Target, a hemerythrin domain-containing protein from a Planctomycetaceae bacterium: MNSTQNYVLSLEQEHEQLEQEILEWRRWWNELSQLGEPHFGEMGRRLSHFRDRLSQHFQHEEFRGPLAGRNDPETAGVWREHAQLVGQLDQLVNRLHRCGPDVGCWGQARRDFEEFLDRLHLHEANEARLIDEE

Starting design, a 72-residue minibinder: FFLFALSRKQRIIMLKLRIERLEKIDDPEDKKWKISRFLEDANDAYEKAKKKGDKEIIKLVEELIKTAKEKM

Modelled complex:
């Protein structure tokens, strides 16, 4: 199996894992909200894992993807978006560590994560457009 | 939810690999679902190749779609 096939398979697996983590995060959030605050720690752990996997996925794209090694301003913009998105998640995870039993803090984190997902989807579209222009 | 950061040629490799996995699915409902997902992704690749006038990729995607439908 050549390096191109390895990259394609890895990207497919990474997307599947990331999508499953999003779906599970939403499901657990709904269930845990109904069960009460003692279970919110699991939400923080899941978000931290998602951040780590997304960061690894972005690094994989940067080093091995179709835009790797390019020096044009639009590609630099995509890399900046990767850093901004990971940084946004990092701040959200850090805030969740400080929520404690504050249900309002956890509720805001849920809304902020959904806003983050909207930004992620826009970024994905921009990256895909840039790749297709080649 | 996620869009693949793949070139047109890499997308073809992905689609070929998916067809190979489809052949190994025993559960008919799971296979039907996976073929549906495959066709969505293949149609996207087809439309992008059409936009670029990439006749080689267009032919490859058409053959892959035909192959997937024959395995239904």

The site was mostly helical, mixing nonpolar target residues (V8, L9, L11, A128, I131) with histidines (H15, H121) and acids (E12, E19, E124, D132). The binder's N-terminal loop lay across target L11, H15 and E124. Its first helix covered target V8 and L9, with R18 and R21 forming salt bridges to target E12, while K48 and K52 in its second helix reached target D132.

All structures and outcomes described here were computed predictions, untested by experiment. Each design was made from, and compared with, the best one so far, called the reference. Residues belong to the binder unless assigned to the target.

## Design 1: F2M, L3H, F4P

Together, F2M, L3H and F4P left predicted binding about the same. M2 and H3 engaged less of the target than their predecessors, but P4 still rested on target L11 and H15. The lost contacts carried no evident cost, and the starting design remained the reference.

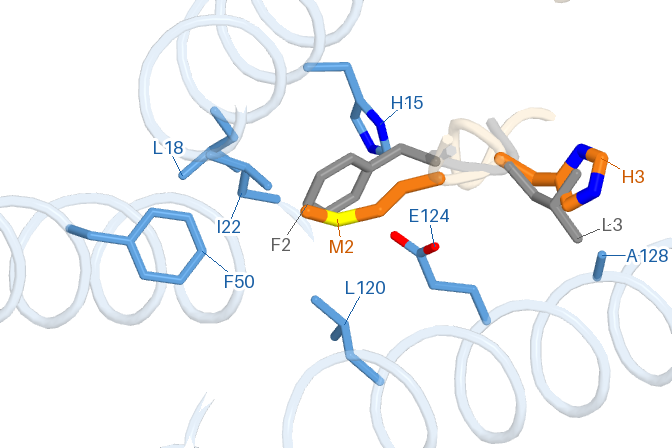
F2M and L3H near target H15 and E124, with old side chains gray, new ones orange and target residues blue. Dashes in these pictures mark polar contacts in a single prediction; the discussion ignores those that don't recur across predictions.

## Design 2: F4H, S7E, I13A

F4H, S7E and I13A were predicted to weaken binding greatly, and no reliable pose emerged. F4 had covered target L11 and I13 target V8, so reduced nonpolar contact may have contributed.

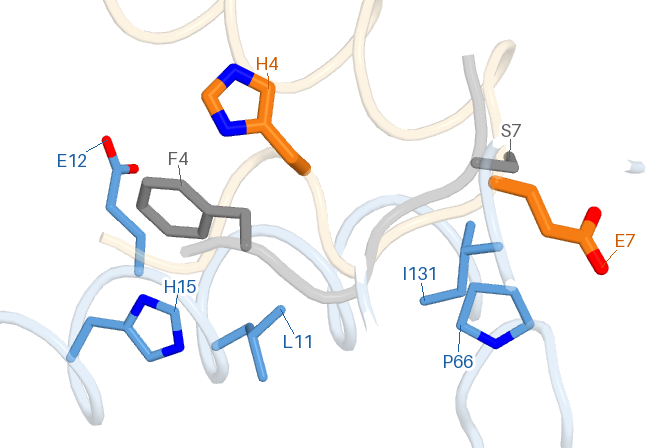
F4H and S7E overlaid on the reference pose, near target L11 and P66.

## Design 3: L3Y, R18H, K52A

With L3Y, R18H and K52A, the modelled interaction became far weaker. The binder's placement was uncertain, perhaps because it needed the R18 salt bridge to target E12 or the K52 hydrogen bond to the backbone of target D132.

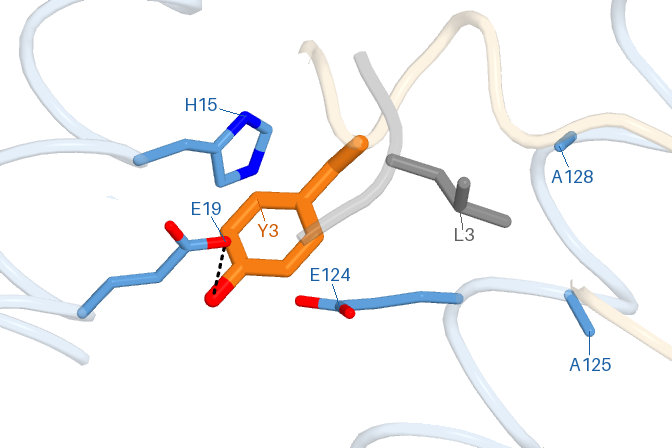
L3Y near target E124, A125 and A128.

## Design 4: S7V, R8N, Q10S

The mutations S7V, R8N and Q10S were expected to reduce affinity sharply. No dependable structure resulted. Serine may have been too short to replace Q10 against target V8, and R8N removed a positive charge near target D132.

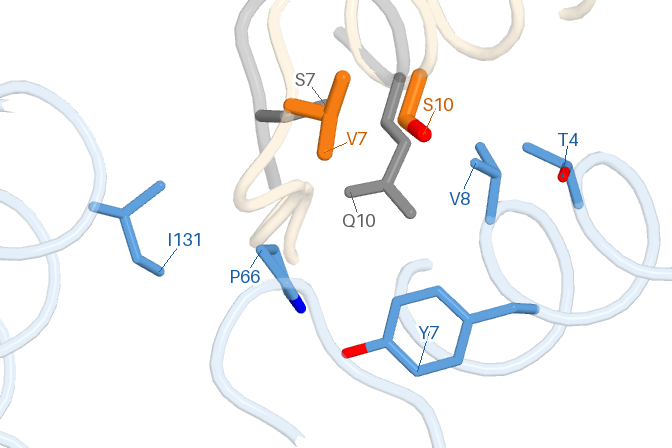
Q10S and S7V overlaid on the reference pose, near target V8 and P66.

## Design 5: F4V, L17Y, R21M

Combining F4V, L17Y and R21M was predicted to destabilize the complex severely, leaving its geometry unresolved. Methionine could not reproduce the R21 salt bridge to target E12, although altered packing on target L9 or L11 was also a plausible cause.

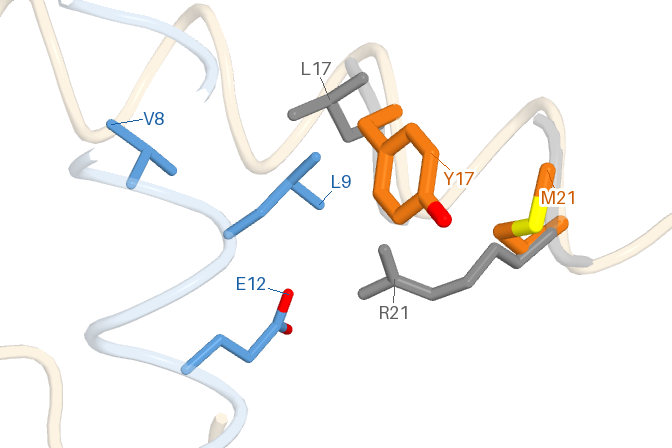
L17Y and R21M overlaid on the reference pose, near target L9 and E12.

## Design 6: L3P, F4L, W33R

L3P, F4L and W33R were predicted to strengthen binding, and this design became the reference. P3 lost the L3 backbone hydrogen bond to target E124 but still lay against it, while L4 retained target L11 and H15. Position 33 made no lasting target contact in either form. Proline may have usefully stiffened the loop, but no mutation was tested alone.

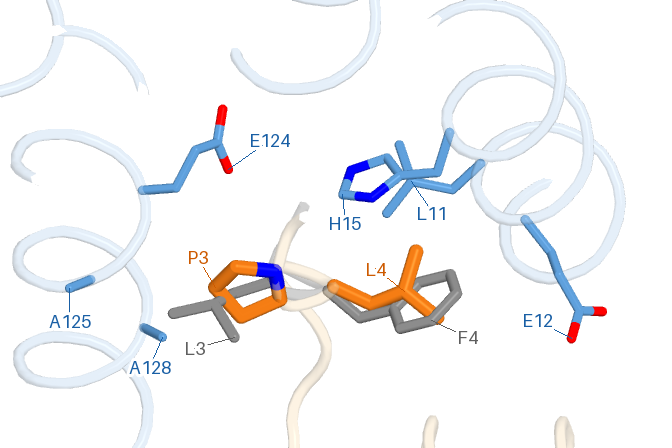
L3P and F4L near target L11, H15, E124 and A128.

## Design 7: F2M

F2M alone made little difference to predicted affinity and was not kept. Methionine preserved packing on target H15, H121 and E124, while contacts with target I22 and L120 and the backbone hydrogen bonds disappeared. The retained packing appeared sufficient.

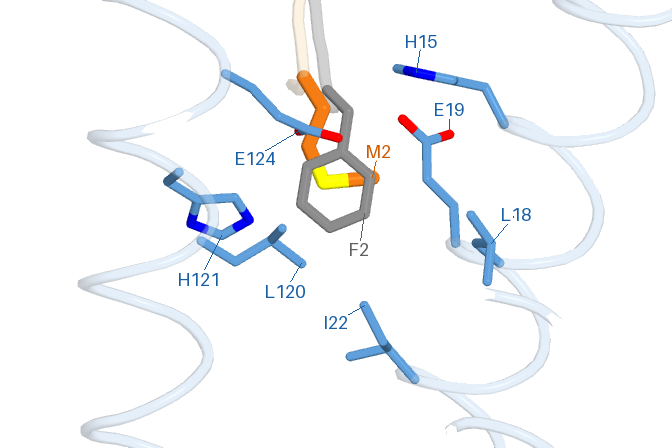
F2M near target H15, H121 and E124.

## Design 8: L17Q

The single mutation L17Q was expected to enhance affinity and was carried forward. Leucine had leaned on target L9, whereas glutamine hydrogen-bonded to the backbone of target Q5. This part of the first helix seemed better served by an amide able to reach the target backbone than by a nonpolar contact.

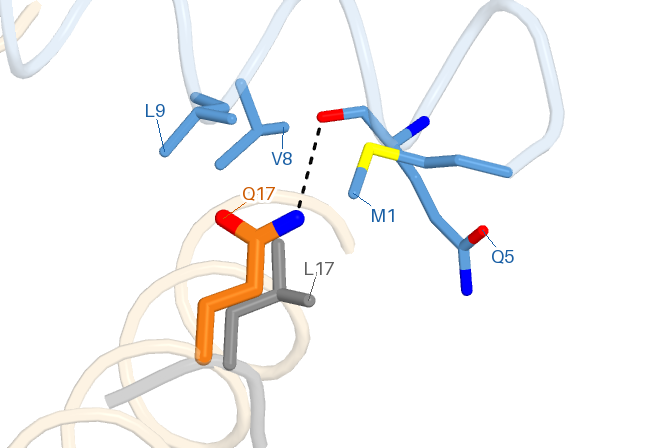
L17Q near target Q5 and L9.

## Design 9: F1S, S7T, V61A

The modelled interaction grew stronger with F1S, S7T and V61A, which all entered the reference. S1 largely withdrew from target E19, but T7 settled against target P66 and I131, which serine had only grazed, and R8 gained a salt bridge to target D132. Position 61 had no steady target contact. Threonine's extra methyl group may have helped, though its share could not be separated.

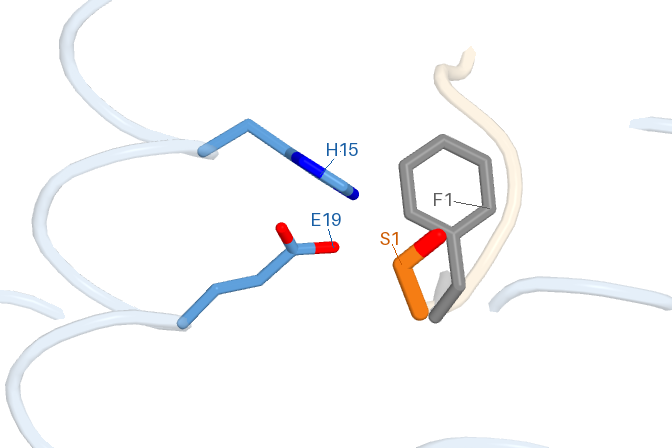
F1S near target H15 and E19.

## Design 10: P3F, A5M, Q10I

P3F, A5M and Q10I were predicted to diminish binding greatly, with no trustworthy pose. The compact P3 and A5 had fitted against target A125, E127 and A128, where larger side chains may have disturbed the loop.

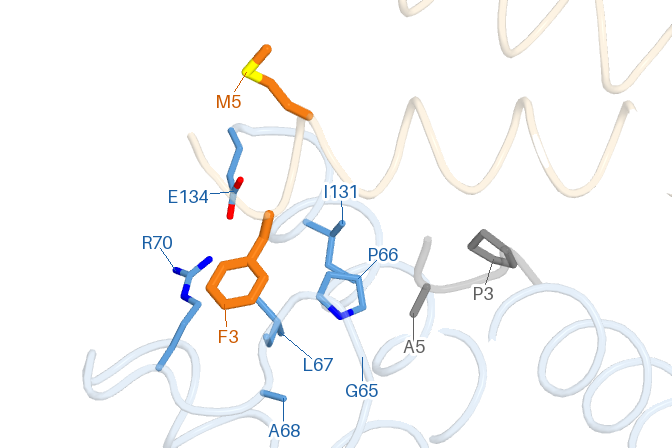
P3F and A5M overlaid on the reference pose, with target P66 and I131.

## Design 11: S1A, F2Q, Q10Y

Introducing S1A, F2Q and Q10Y made the modelled interaction much weaker and its arrangement uncertain. Polar glutamine may have replaced F2 poorly against target H15 and H121, or tyrosine may have crowded target V8.

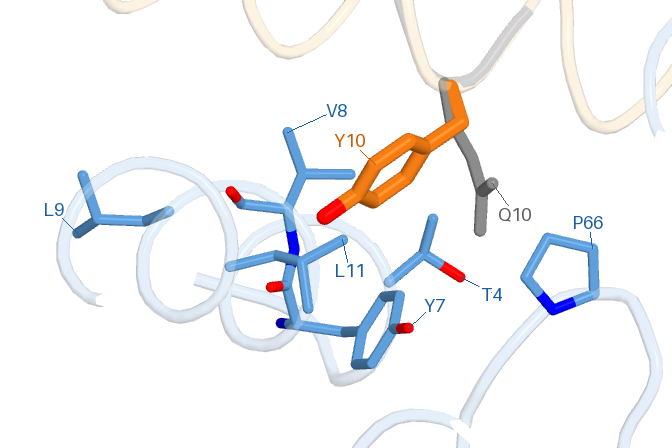
Q10Y overlaid on the reference pose, near target Y7 and V8.

## Design 12: L4A, L6Q, K52E

For L4A, L6Q and K52E, a large reduction in affinity was expected, and the binder found no clear placement. Both leucines had covered target L11, so shrinking one and making the other polar probably eroded hydrophobic packing. E52 may also have repelled target D132.

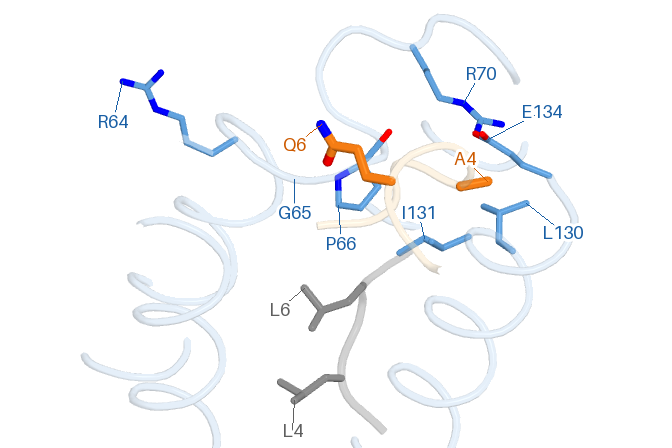
L6Q and L4A overlaid on the reference pose, with target P66 and I131.

## Design 13: T7W, Q10V, R18N

T7W, Q10V and R18N were predicted to destabilize the complex greatly. The new contacts could not be established, but asparagine lacked the charge that had paired R18 with target E12, and tryptophan was possibly too bulky beside target P66 and I131.

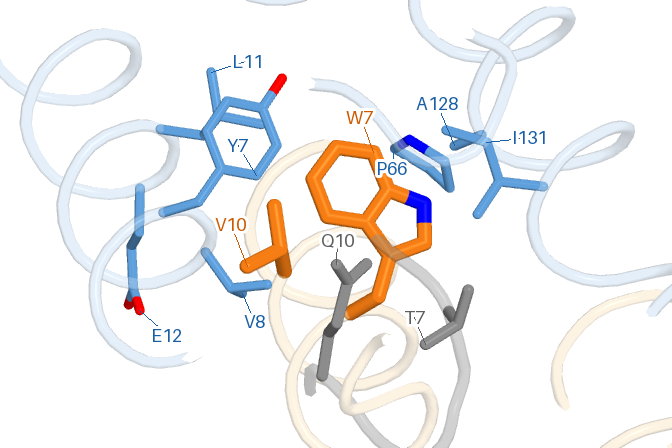
T7W and Q10V with target V8, P66 and I131.

## Design 14: F2M

Applied to the updated reference, F2M left the modelled interaction essentially unchanged, so F2 stayed. M2 maintained packing on target H15, H121 and E124, adding target L120 and a backbone hydrogen bond to target E19. These extra contacts brought no clear benefit.

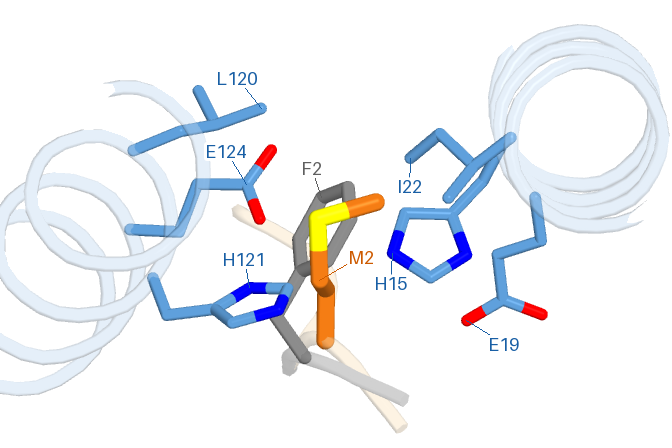
F2M near target H15, E19, L120 and H121.

## Design 15: S1P, F2Y, L6R

Binding was predicted to weaken severely with S1P, F2Y and L6R, and no convincing pose remained. Arginine introduced charge where L6 had met nonpolar target V8 and L11, a plausible cause, though either accompanying mutation could have contributed.

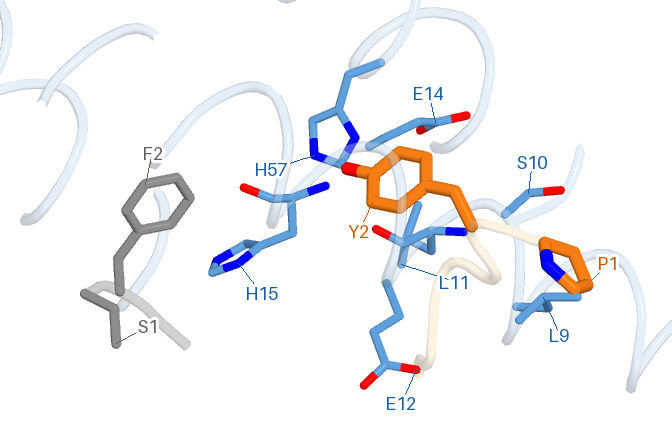
F2Y and S1P overlaid on the reference pose, with target L11 and H15.

## Design 16: S1L, R8H, K52N

S1L, R8H and K52N were expected to reduce affinity greatly. The binder could not be placed reliably. R8 and K52 had both engaged target D132, and their largely neutral replacements probably suited that acid less well.

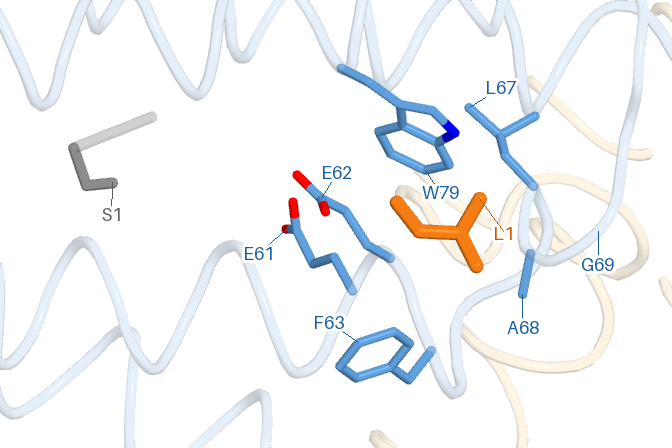
S1L overlaid on the reference pose, with target E61, F63 and W79.

## Design 17: S1Y, P3M, A5L

With S1Y, P3M and A5L, binding was predicted to diminish sharply. Y1 reached target L117, M3 added a backbone hydrogen bond to target E124, and L5 extended to target I131. Meanwhile, F2 lost target H121, L6 lost target V8 and T7 lost target I131. The larger side chains may have gained their contacts by displacing more useful ones.

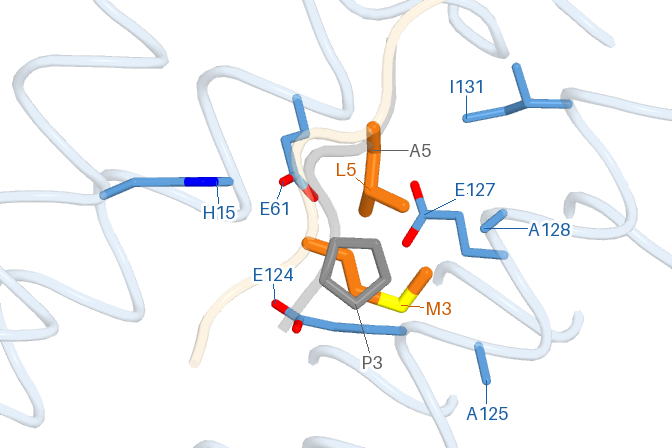
A5L and P3M near target E124, A128 and I131.

## Design 18: S1N, Q10Y, I13S

S1N, Q10Y and I13S gave a far weaker modelled interaction without a well-defined pose. Q10 and I13 had both rested on target V8, and enlarging one while shortening the other may have spoiled that fit.

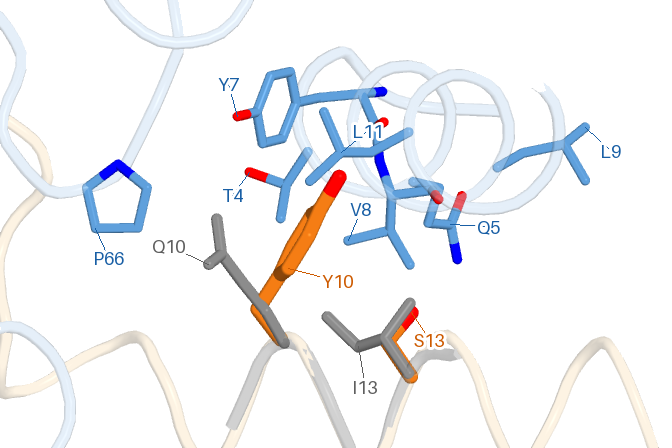
Q10Y and I13S overlaid on the reference pose, near target Q5 and V8.

## What the predictions favored

The best sequence overall was design 9: SFPLALTRKQRIIMLKQRIERLEKIDDPEDKKRKISRFLEDANDAYEKAKKKGDKEIIKLAEELIKTAKEKM

It carried F1S, L3P, F4L, S7T, L17Q, W33R and V61A. Its modelled interaction was far stronger than that of the starting design, although the interface was predicted with only moderate confidence.

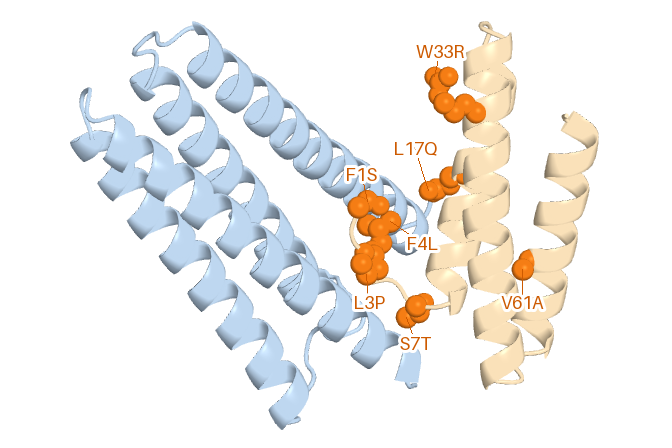
The final complex, with the target pale blue, the binder pale orange and side chains differing from the start as orange spheres.

The predictions favored a binder loop with nonpolar side chains at positions 2, 4 and 6: phenylalanine or methionine against target H15, H121 and E124, and leucines around target L11. Compact P3, A5 and T7 completed the loop, and position 1 did not need an aromatic ring. In the first helix, Q10, I13 and M14 covered target V8, while Q17, hydrogen-bonded to the backbone of target Q5, provided the only gain traced to a single mutation. Positive side chains matched the acids, with R18 and R21 at target E12, and R8 and K52 at target D132.

The predictions disfavored designs that removed those charges, made position 6 polar, shortened I13, replaced Q10, or added substantial bulk at positions 5 and 7. Designs with tyrosine, phenylalanine or methionine at position 3 also fared poorly. Each of these cautions came from combined mutations, so none established the effect of one substitution alone.